Side-chain edits in a minibinder against a MROH2B-like HEAT-repeat protein

The target was a MROH2B-like HEAT-repeats domain-containing protein from Boreoeutheria.

Target sequence, possibly a single domain: MSTALCQKVTDTIITYLKMLKPHGELEEMCTAVLMAVGSHFPGMIIVKLWDRPDLQSLPPRSLLVAVGKLNLYQGTITYIGATWNYILRLLRMAEEEEDMLVMCHVLSRLVVSARKHLDMGSKDGEERDITPETVSIKAYCTLRVLFNCWPLKNMKKVAEQALVIVGHLFFLMSPYKLKNQVNWLTQRLMTLMSARLKPFYISQCICQLLDALTLSGSGGVNLLSQIENVTDMLFKLVSEKITNTDPHSVQNHNVSLRAFSLLTKLYNDQMVSLIRKTMESKDPARVMSALQVFRDVFHVETEEEEGGS

Starting minibinder: MVQRFLSFFDVDPYDLEEDLEALGREHLRAVRLFMAEMGQPELYRRYRAEARRRGLTTQRELNAFAKRFFAAAQ

Structure prediction before any mutation:
Amino acid sequence: MSTALCQKVTDTIITYLKMLKPHGELEEMCTAVLMAVGSHFPGMIIVKLWDRPDLQSLPPRSLLVAVGKLNLYQGTITYIGATWNYILRLLRMAEEEEDMLVMCHVLSRLVVSARKHLDMGSKDGEERDITPETVSIKAYCTLRVLFNCWPLKNMKKVAEQALVIVGHLFFLMSPYKLKNQVNWLTQRLMTLMSARLKPFYISQCICQLLDALTLSGSGGVNLLSQIENVTDMLFKLVSEKITNTDPHSVQNHNVSLRAFSLLTKLYNDQMVSLIRKTMESKDPARVMSALQVFRDVFHVETEEEEGGS
Amino acid sequence: MVQRFLSFFDVDPYDLEEDLEALGREHLRAVRLFMAEMGQPELYRRYRAEARRRGLTTQRELNAFAKRFFAAAQ
């Protein structure tokens, strides 16, 4: 396959996408052609994100889709860092839901690729163009942009996809950066409870935050000053009626109980005190919620410990 | 070739620039790997020595200097 031919095809497709803005099958075919070129010359496709006369406008969606589908595992010069830096700029420019969804797809691919290359570097000793420290910086910046710049309360699909990505970013952030963001993150996640998105995505994101804090060895230190607010949210989620009209209602209930289990492991004395206080409430609904958590969280934990010996 | 590679680093990552020196180290790593792949590790060493002499530490500074340095070496 000729480099010169691929360059001409790429330039022609990009021009076509900008001028005619195709939809449907034509748009899909443009994406397929860019992917075919990118399978042989990924740099040729990636560079088109910023080698353009107008950097104040978004690149064509088909180009973003193609970049998101490229195999970024080839070689030690992966372009992951540079592509991620550019995507961070685009995140601030996006206004349309469809552009935001495509960017979520690219971000998901970058996160998977970055983790895979860092893992391979740890095992094979071969030097790569990304490092844990710089990936932590990009993950932190991405998290800040998603929560500060995107209309997560108004765009259900975008918010749900963004929270999936955010949950994965916690494992790429350094323990220091993550610890400093815990209270802010929990507050932002709780404000999304008033939005129309499914509660499962919030509960799962909380579990992923707690998992990441556990892995960093943050247990026993009171880094979660919002523990009472988080548990109030979780009590509400545990108490919600399981319905056939919400396919995540069972999963949301179970994930919320898992969050209580993780909190109990990380902040045992605080959680015991909180549950005891709630069981002493004059409100029977609050007592019932606390008893349900006690039955399902502490009973399961006791059985696991007895089985271990 | 080098100038196209360096253009990948023209875009600043984010307004909160707390770890700019770490991003500079990542950039230097990427340039080193690229120059080695191009068979020019000595030219990279000259670039790195001059960048160090000038006290350049951030991606923005290093990329701007790299463009001038490698253009002059052509």

All structures and binding effects described here were predicted by computation, and none was measured.

1. Leucine in place of Phe8, in the binder's first helix, was predicted to be highly beneficial. The phenylalanine had rested against target Ile46, Val47, Trp50 and Tyr79. With leucine the pose shifted: the side chain kept target Trp50 and reached Ala82 and Tyr86, while a backbone hydrogen bond formed with Asn85. The smaller hydrophobic group may have let the helix settle more comfortably. This mutant became the best design so far.

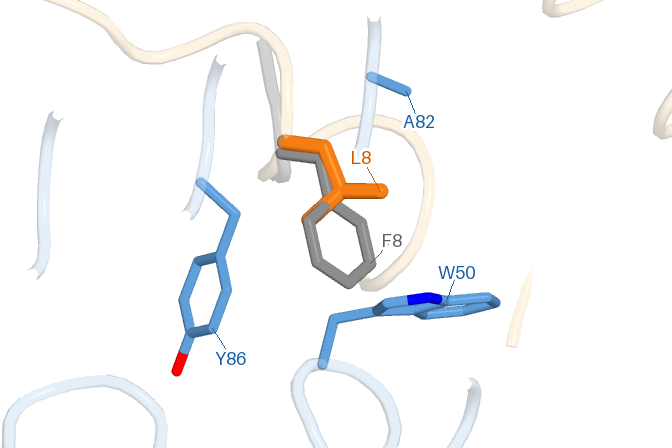
Leucine (orange) in place of Phe8 (gray) near target Trp50, Ala82 and Tyr86 (blue), with the old binder laid onto the new pose. These views use one predicted model apiece and draw its polar contacts as dashes; the text follows the consensus of the predictions, so the two can differ.

2. Glutamate in place of Leu16, in the loop after the first helix, was predicted to be neutral. Leucine had only grazed target Tyr140 and Lys177, and glutamate brushed Lys177 without forming a salt bridge. So marginal a contact apparently offered little to lose or gain, and the edit was not kept.

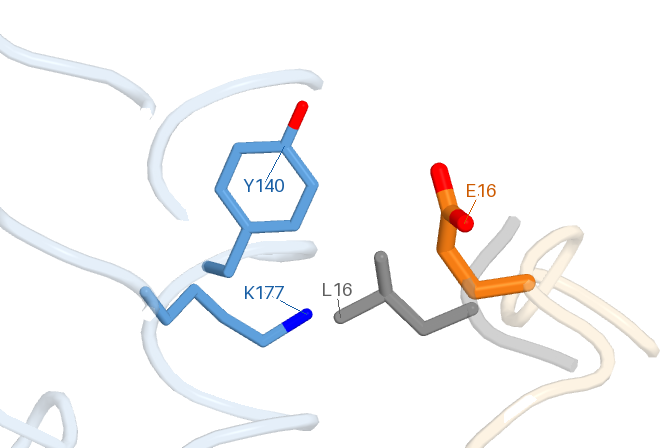
Glutamate in place of Leu16, with target Tyr140 and Lys177.

3. Predicted binding was weaker with histidine in place of Leu33, in the second helix. Leucine had lain against target loop residues Thr78, Glu127 and Arg128, whereas histidine retained only Glu127. Even charged residues offer nonpolar carbon atoms for packing, and an aliphatic side chain probably fitted these better than a polar ring. Leu33 stayed.

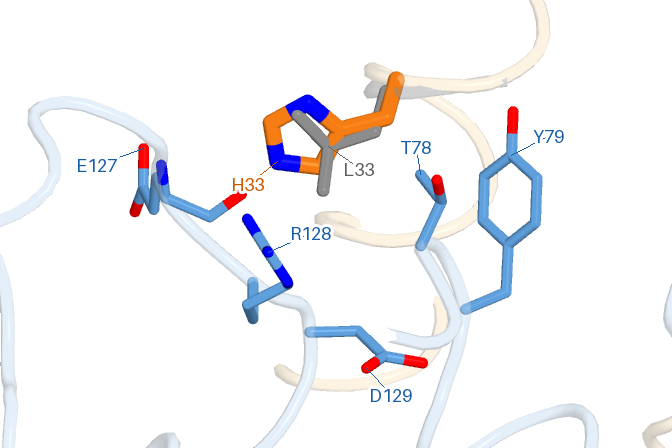
Histidine in place of Leu33, with target Thr78, Tyr79, Glu127, Arg128 and Asp129.

4. A mutant with aspartate in place of Met1 and tyrosine in place of Phe9 was superior by the score. At the binder's amino terminus, methionine's contact with target Trp50 gave way to a faint touch on Val47. In the first helix, tyrosine preserved phenylalanine's contact with target Ala82 and added Asn85, a plausible neighbor for a ring bearing a hydroxyl. Neither edit was tested alone, so the credit could not be assigned. Both were carried forward.

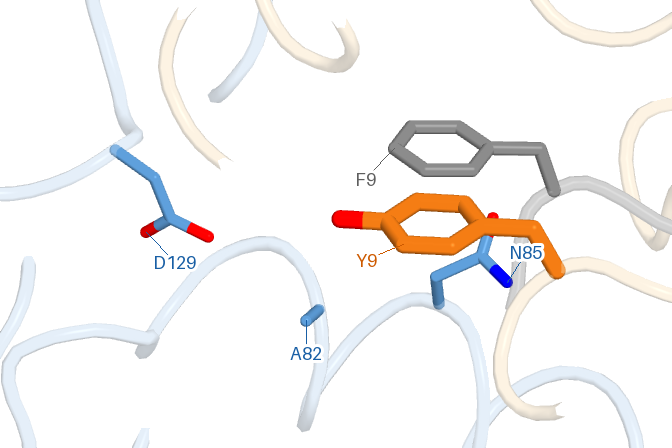
Tyrosine in place of Phe9, with target Ala82, Asn85 and Asp129.

5. Histidine in place of Arg25 together with asparagine in place of Glu26 was computed to be strongly unfavorable. From the second helix, Arg25 had formed a salt bridge with target Glu133, while Glu26 had paired with target Lys138 and hydrogen-bonded to Thr134. The mutant could not be placed reliably on the target. Loss of these complementary charges was a likely cause, and both edits were dropped.

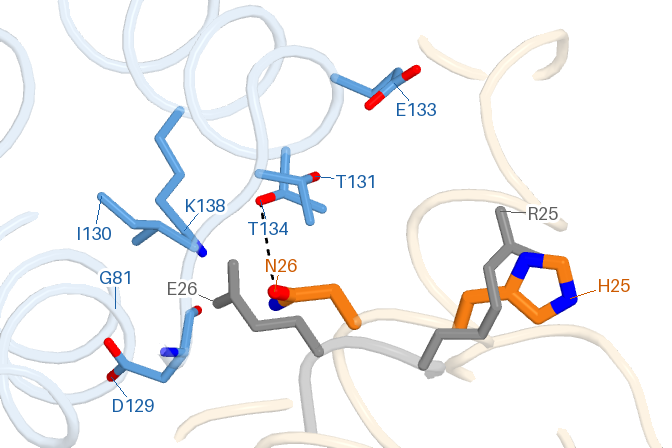
Histidine in place of Arg25 and asparagine in place of Glu26, with target Asp129, Glu133, Thr134 and Lys138.

6. With glutamate in place of Arg29 and lysine in place of Leu33, predicted binding was weaker than for the best design so far. The charge reversal in the second helix turned a salt bridge with target Glu127 into a close approach of like charges. Lysine hydrogen-bonded to the backbone of target Thr78 and Glu127 but lacked leucine's packing against Arg128 and Asp129. Either edit could have been responsible, and neither was retained.

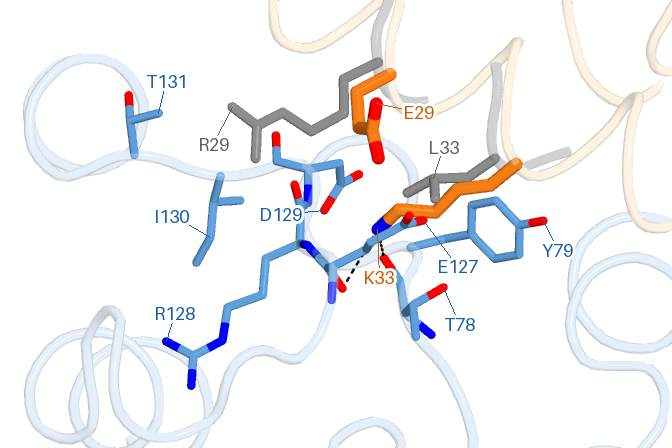
Glutamate in place of Arg29 and lysine in place of Leu33, with target Thr78, Tyr79, Glu127 and Asp129.

7. Glutamate in place of Leu23 combined with phenylalanine in place of Leu33, both in the second helix, was predicted to be severely deleterious. Leu23 had contacted target Ile137, and Leu33 the target loops bearing Tyr79 and Glu127. No dependable pose emerged, so a charge beside isoleucine and an ill-fitting ring between the loops remained only possible explanations. Both leucines were kept.

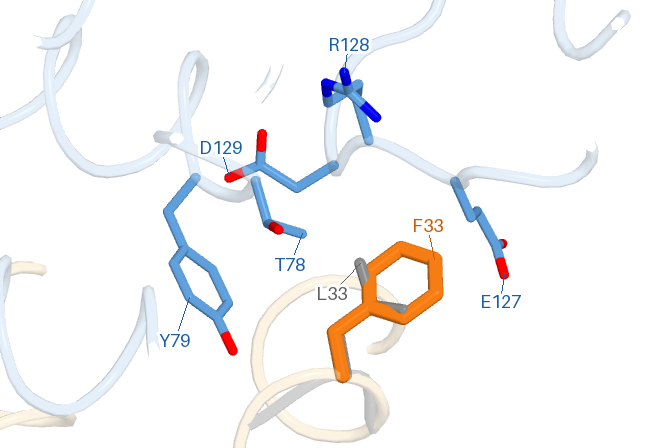
Phenylalanine in place of Leu33, laid onto the earlier design's pose beside target Thr78, Tyr79 and Glu127.

8. Lysine in place of Arg32, in the second helix, left predicted binding essentially unchanged. Arginine had formed a salt bridge with target Glu127, whereas lysine found no lasting partner, and binder Arg29 also lost its bridge to that residue. These ion pairs seemingly contributed little, as is common where water competes for the charges. The edit was not adopted.

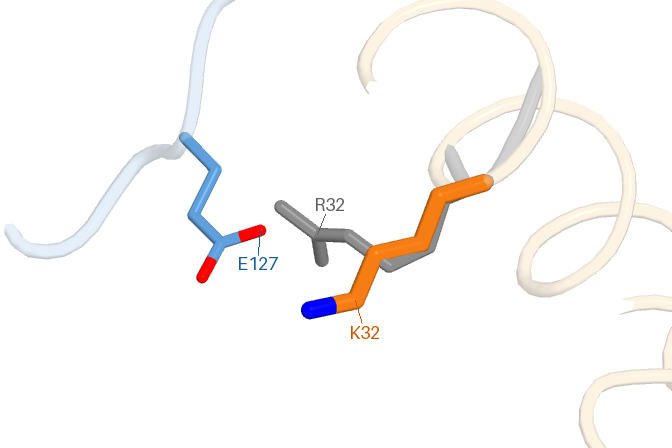
Lysine in place of Arg32, with target Glu127.

9. The mutant with histidine in place of Glu37 was far inferior by the score. This second-helix glutamate had packed against target Phe41 and Pro42 and hydrogen-bonded to Tyr79 and the backbone of Gly43 and Met44. Histidine merely skimmed Tyr79, presumably because its ring could not reproduce the carboxylate's hydrogen-bonding geometry. Glu37 remained.

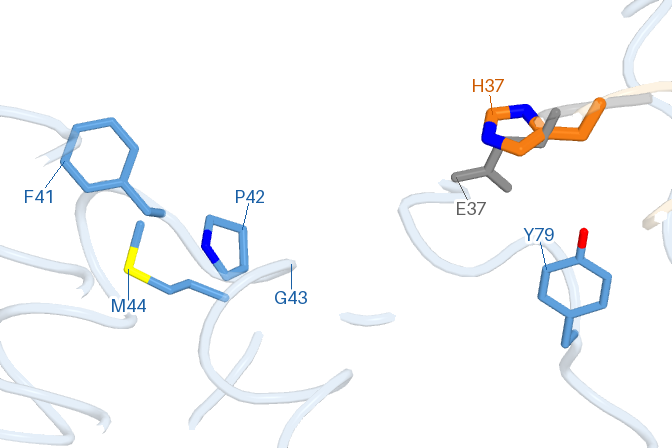
Histidine in place of Glu37, with target Phe41, Pro42, Gly43, Met44 and Tyr79.

10. Valine in place of Arg4, in the first helix, was computed to be neutral. Arginine had leaned on target Val47, and valine did likewise while also meeting Asp51. A short nonpolar side chain apparently sufficed for this contact, but the best design so far was unchanged.

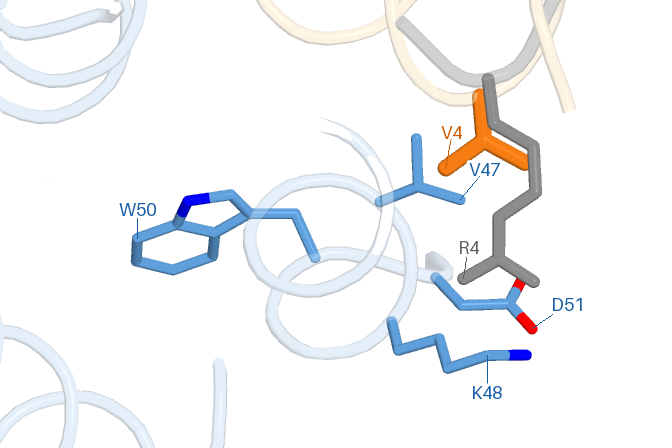
Valine in place of Arg4, with target Val47, Lys48, Trp50 and Asp51.

11. Glutamate in place of Arg4 also made no appreciable difference to predicted binding. The contact with target Val47 survived the charge reversal, although binder Leu8 lost its contacts with target Asn85 and Tyr86. Charge therefore seemed unimportant at position 4, where arginine was retained.

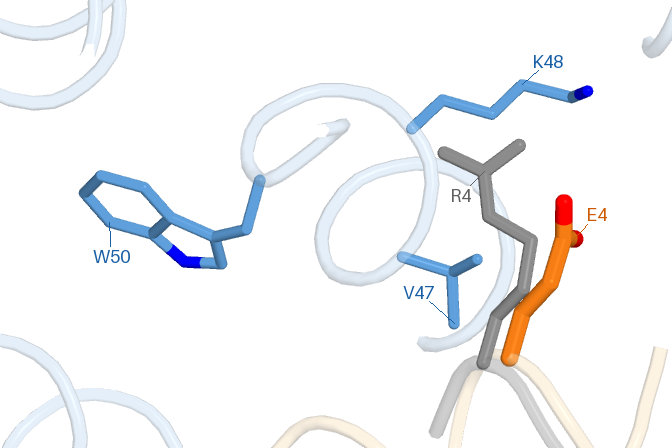
Glutamate in place of Arg4, with target Val47, Lys48 and Trp50.

12. Valine in place of Asp15, in the loop between the first and second helices, was computed to be favorable. Aspartate had made no persistent contact, and valine only just reached target Cys141, too little to explain the gain. Elsewhere, binder Arg4 moved from target Val47 to Arg52, and binder Phe5 from target Ile46 and Val47 to Trp50, so the effect may have been indirect. This mutant became the best design so far.

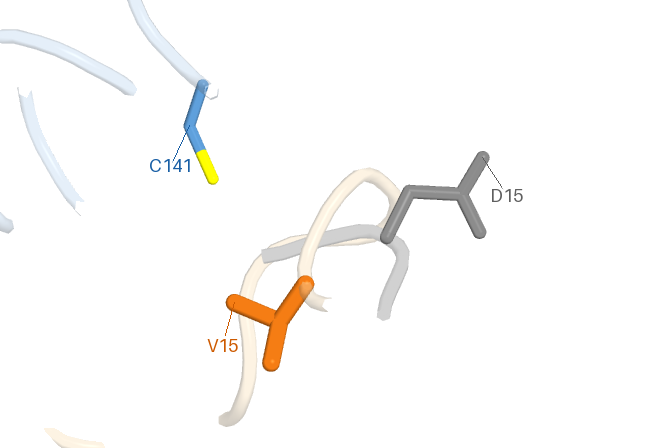
Valine in place of Asp15, with target Cys141.

13. Predicted binding was much weaker with tryptophan in place of Ser7 and tyrosine in place of Asp19. Ser7, in the first helix, had made a backbone hydrogen bond with target Arg89. Asp19, in the second, had touched target Ile137 and formed a salt bridge with Lys177. Added bulk or the lost charge could have been at fault, but the mutant's pose was too uncertain to tell. Both edits were discarded.

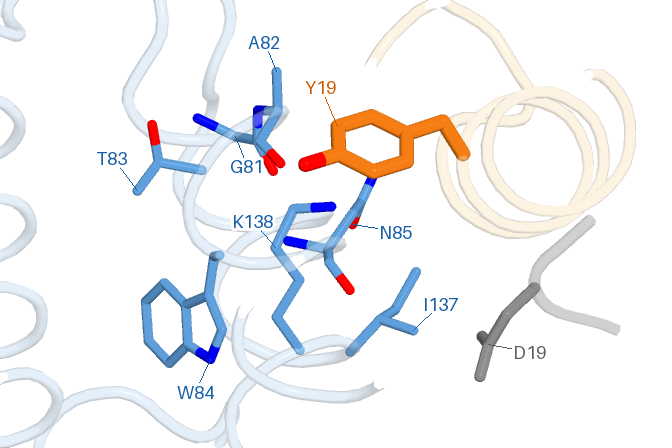
Tyrosine in place of Asp19, laid onto the earlier design's pose near target Trp84, Asn85, Ile137 and Lys138.

14. Glutamine in place of Arg4 with leucine in place of Gln59 was predicted to be neutral. Glutamine gave up arginine's salt bridge with target Asp51 but kept the contact with Leu55 and the hydrogen bond to the Arg52 backbone, again suggesting a tolerant position. Binder position 59, in the fourth helix, had no stable target contact before or after. Neither edit was carried forward.

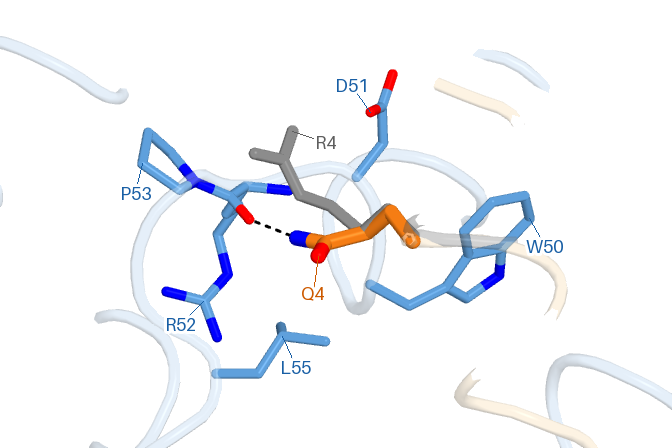
Glutamine in place of Arg4, with target Asp51, Arg52 and Leu55.

15. A mutant carrying valine in place of Tyr14 and tyrosine in place of Glu26 was markedly inferior by the score. From the binder's loop, Tyr14 had spread across target Arg92, Cys141, Arg144 and Val145 and hydrogen-bonded to Asn148. Valine was probably too small to cover that patch, and tyrosine could not supply the salt bridge from Glu26 to target Lys138. No trustworthy pose was available to check either idea, and the edits were set aside.

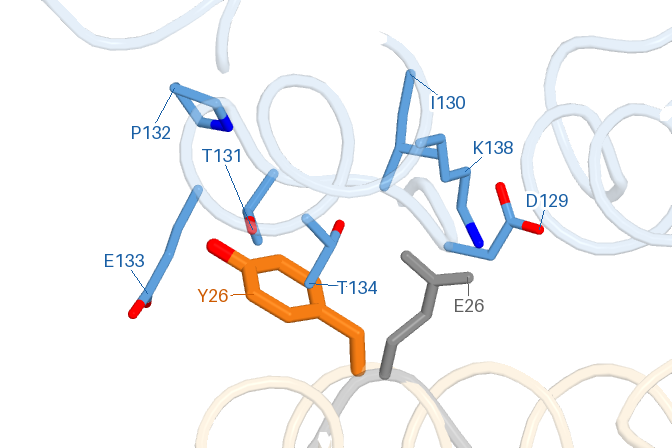
Tyrosine in place of Glu26, laid onto the earlier design's pose near target Asp129, Thr134 and Lys138.

The best design overall carried aspartate in place of Met1, leucine in place of Phe8, tyrosine in place of Phe9 and valine in place of Asp15. Its interface was modelled with confidence, and its predicted binding was much stronger than that of the starting design.

Final sequence: DVQRFLSLYDVDPYVLEEDLEALGREHLRAVRLFMAEMGQPELYRRYRAEARRRGLTTQRELNAFAKRFFAAAQ

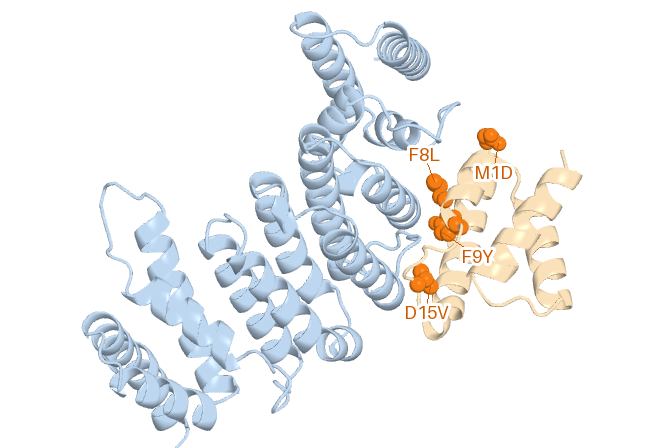
The final complex, with the target in pale blue, the binder in pale orange and the side chains that differ from the start as orange spheres.

Against this target, the predictions favored a first helix presenting hydrophobic side chains, with binder Phe5, Leu8 and Tyr9 gathered around target Ala82. Leucine was much preferred to phenylalanine at position 8, whereas Tyr9 was supported only together with Asp1. In the following loop, they favored valine over aspartate at position 15 and retained the large aromatic Tyr14 against target Val145 and Asn148.

Along the second helix, the clearest predicted preferences were for a carboxylate at position 37, hydrogen-bonded to target Tyr79, and an aliphatic leucine at position 33. Histidine was unfavorable at both. Paired edits gave less certain support for keeping Ser7 small, Tyr14 aromatic, Leu23 nonpolar, Asp19 and Glu26 acidic opposite target Lys177 and Lys138, and Arg25 basic opposite target Glu133. They also argued against an acid at binder position 29, beside target Glu127. Binder positions 4, 16, 32 and 59 tolerated the edits tried, with no predicted gain.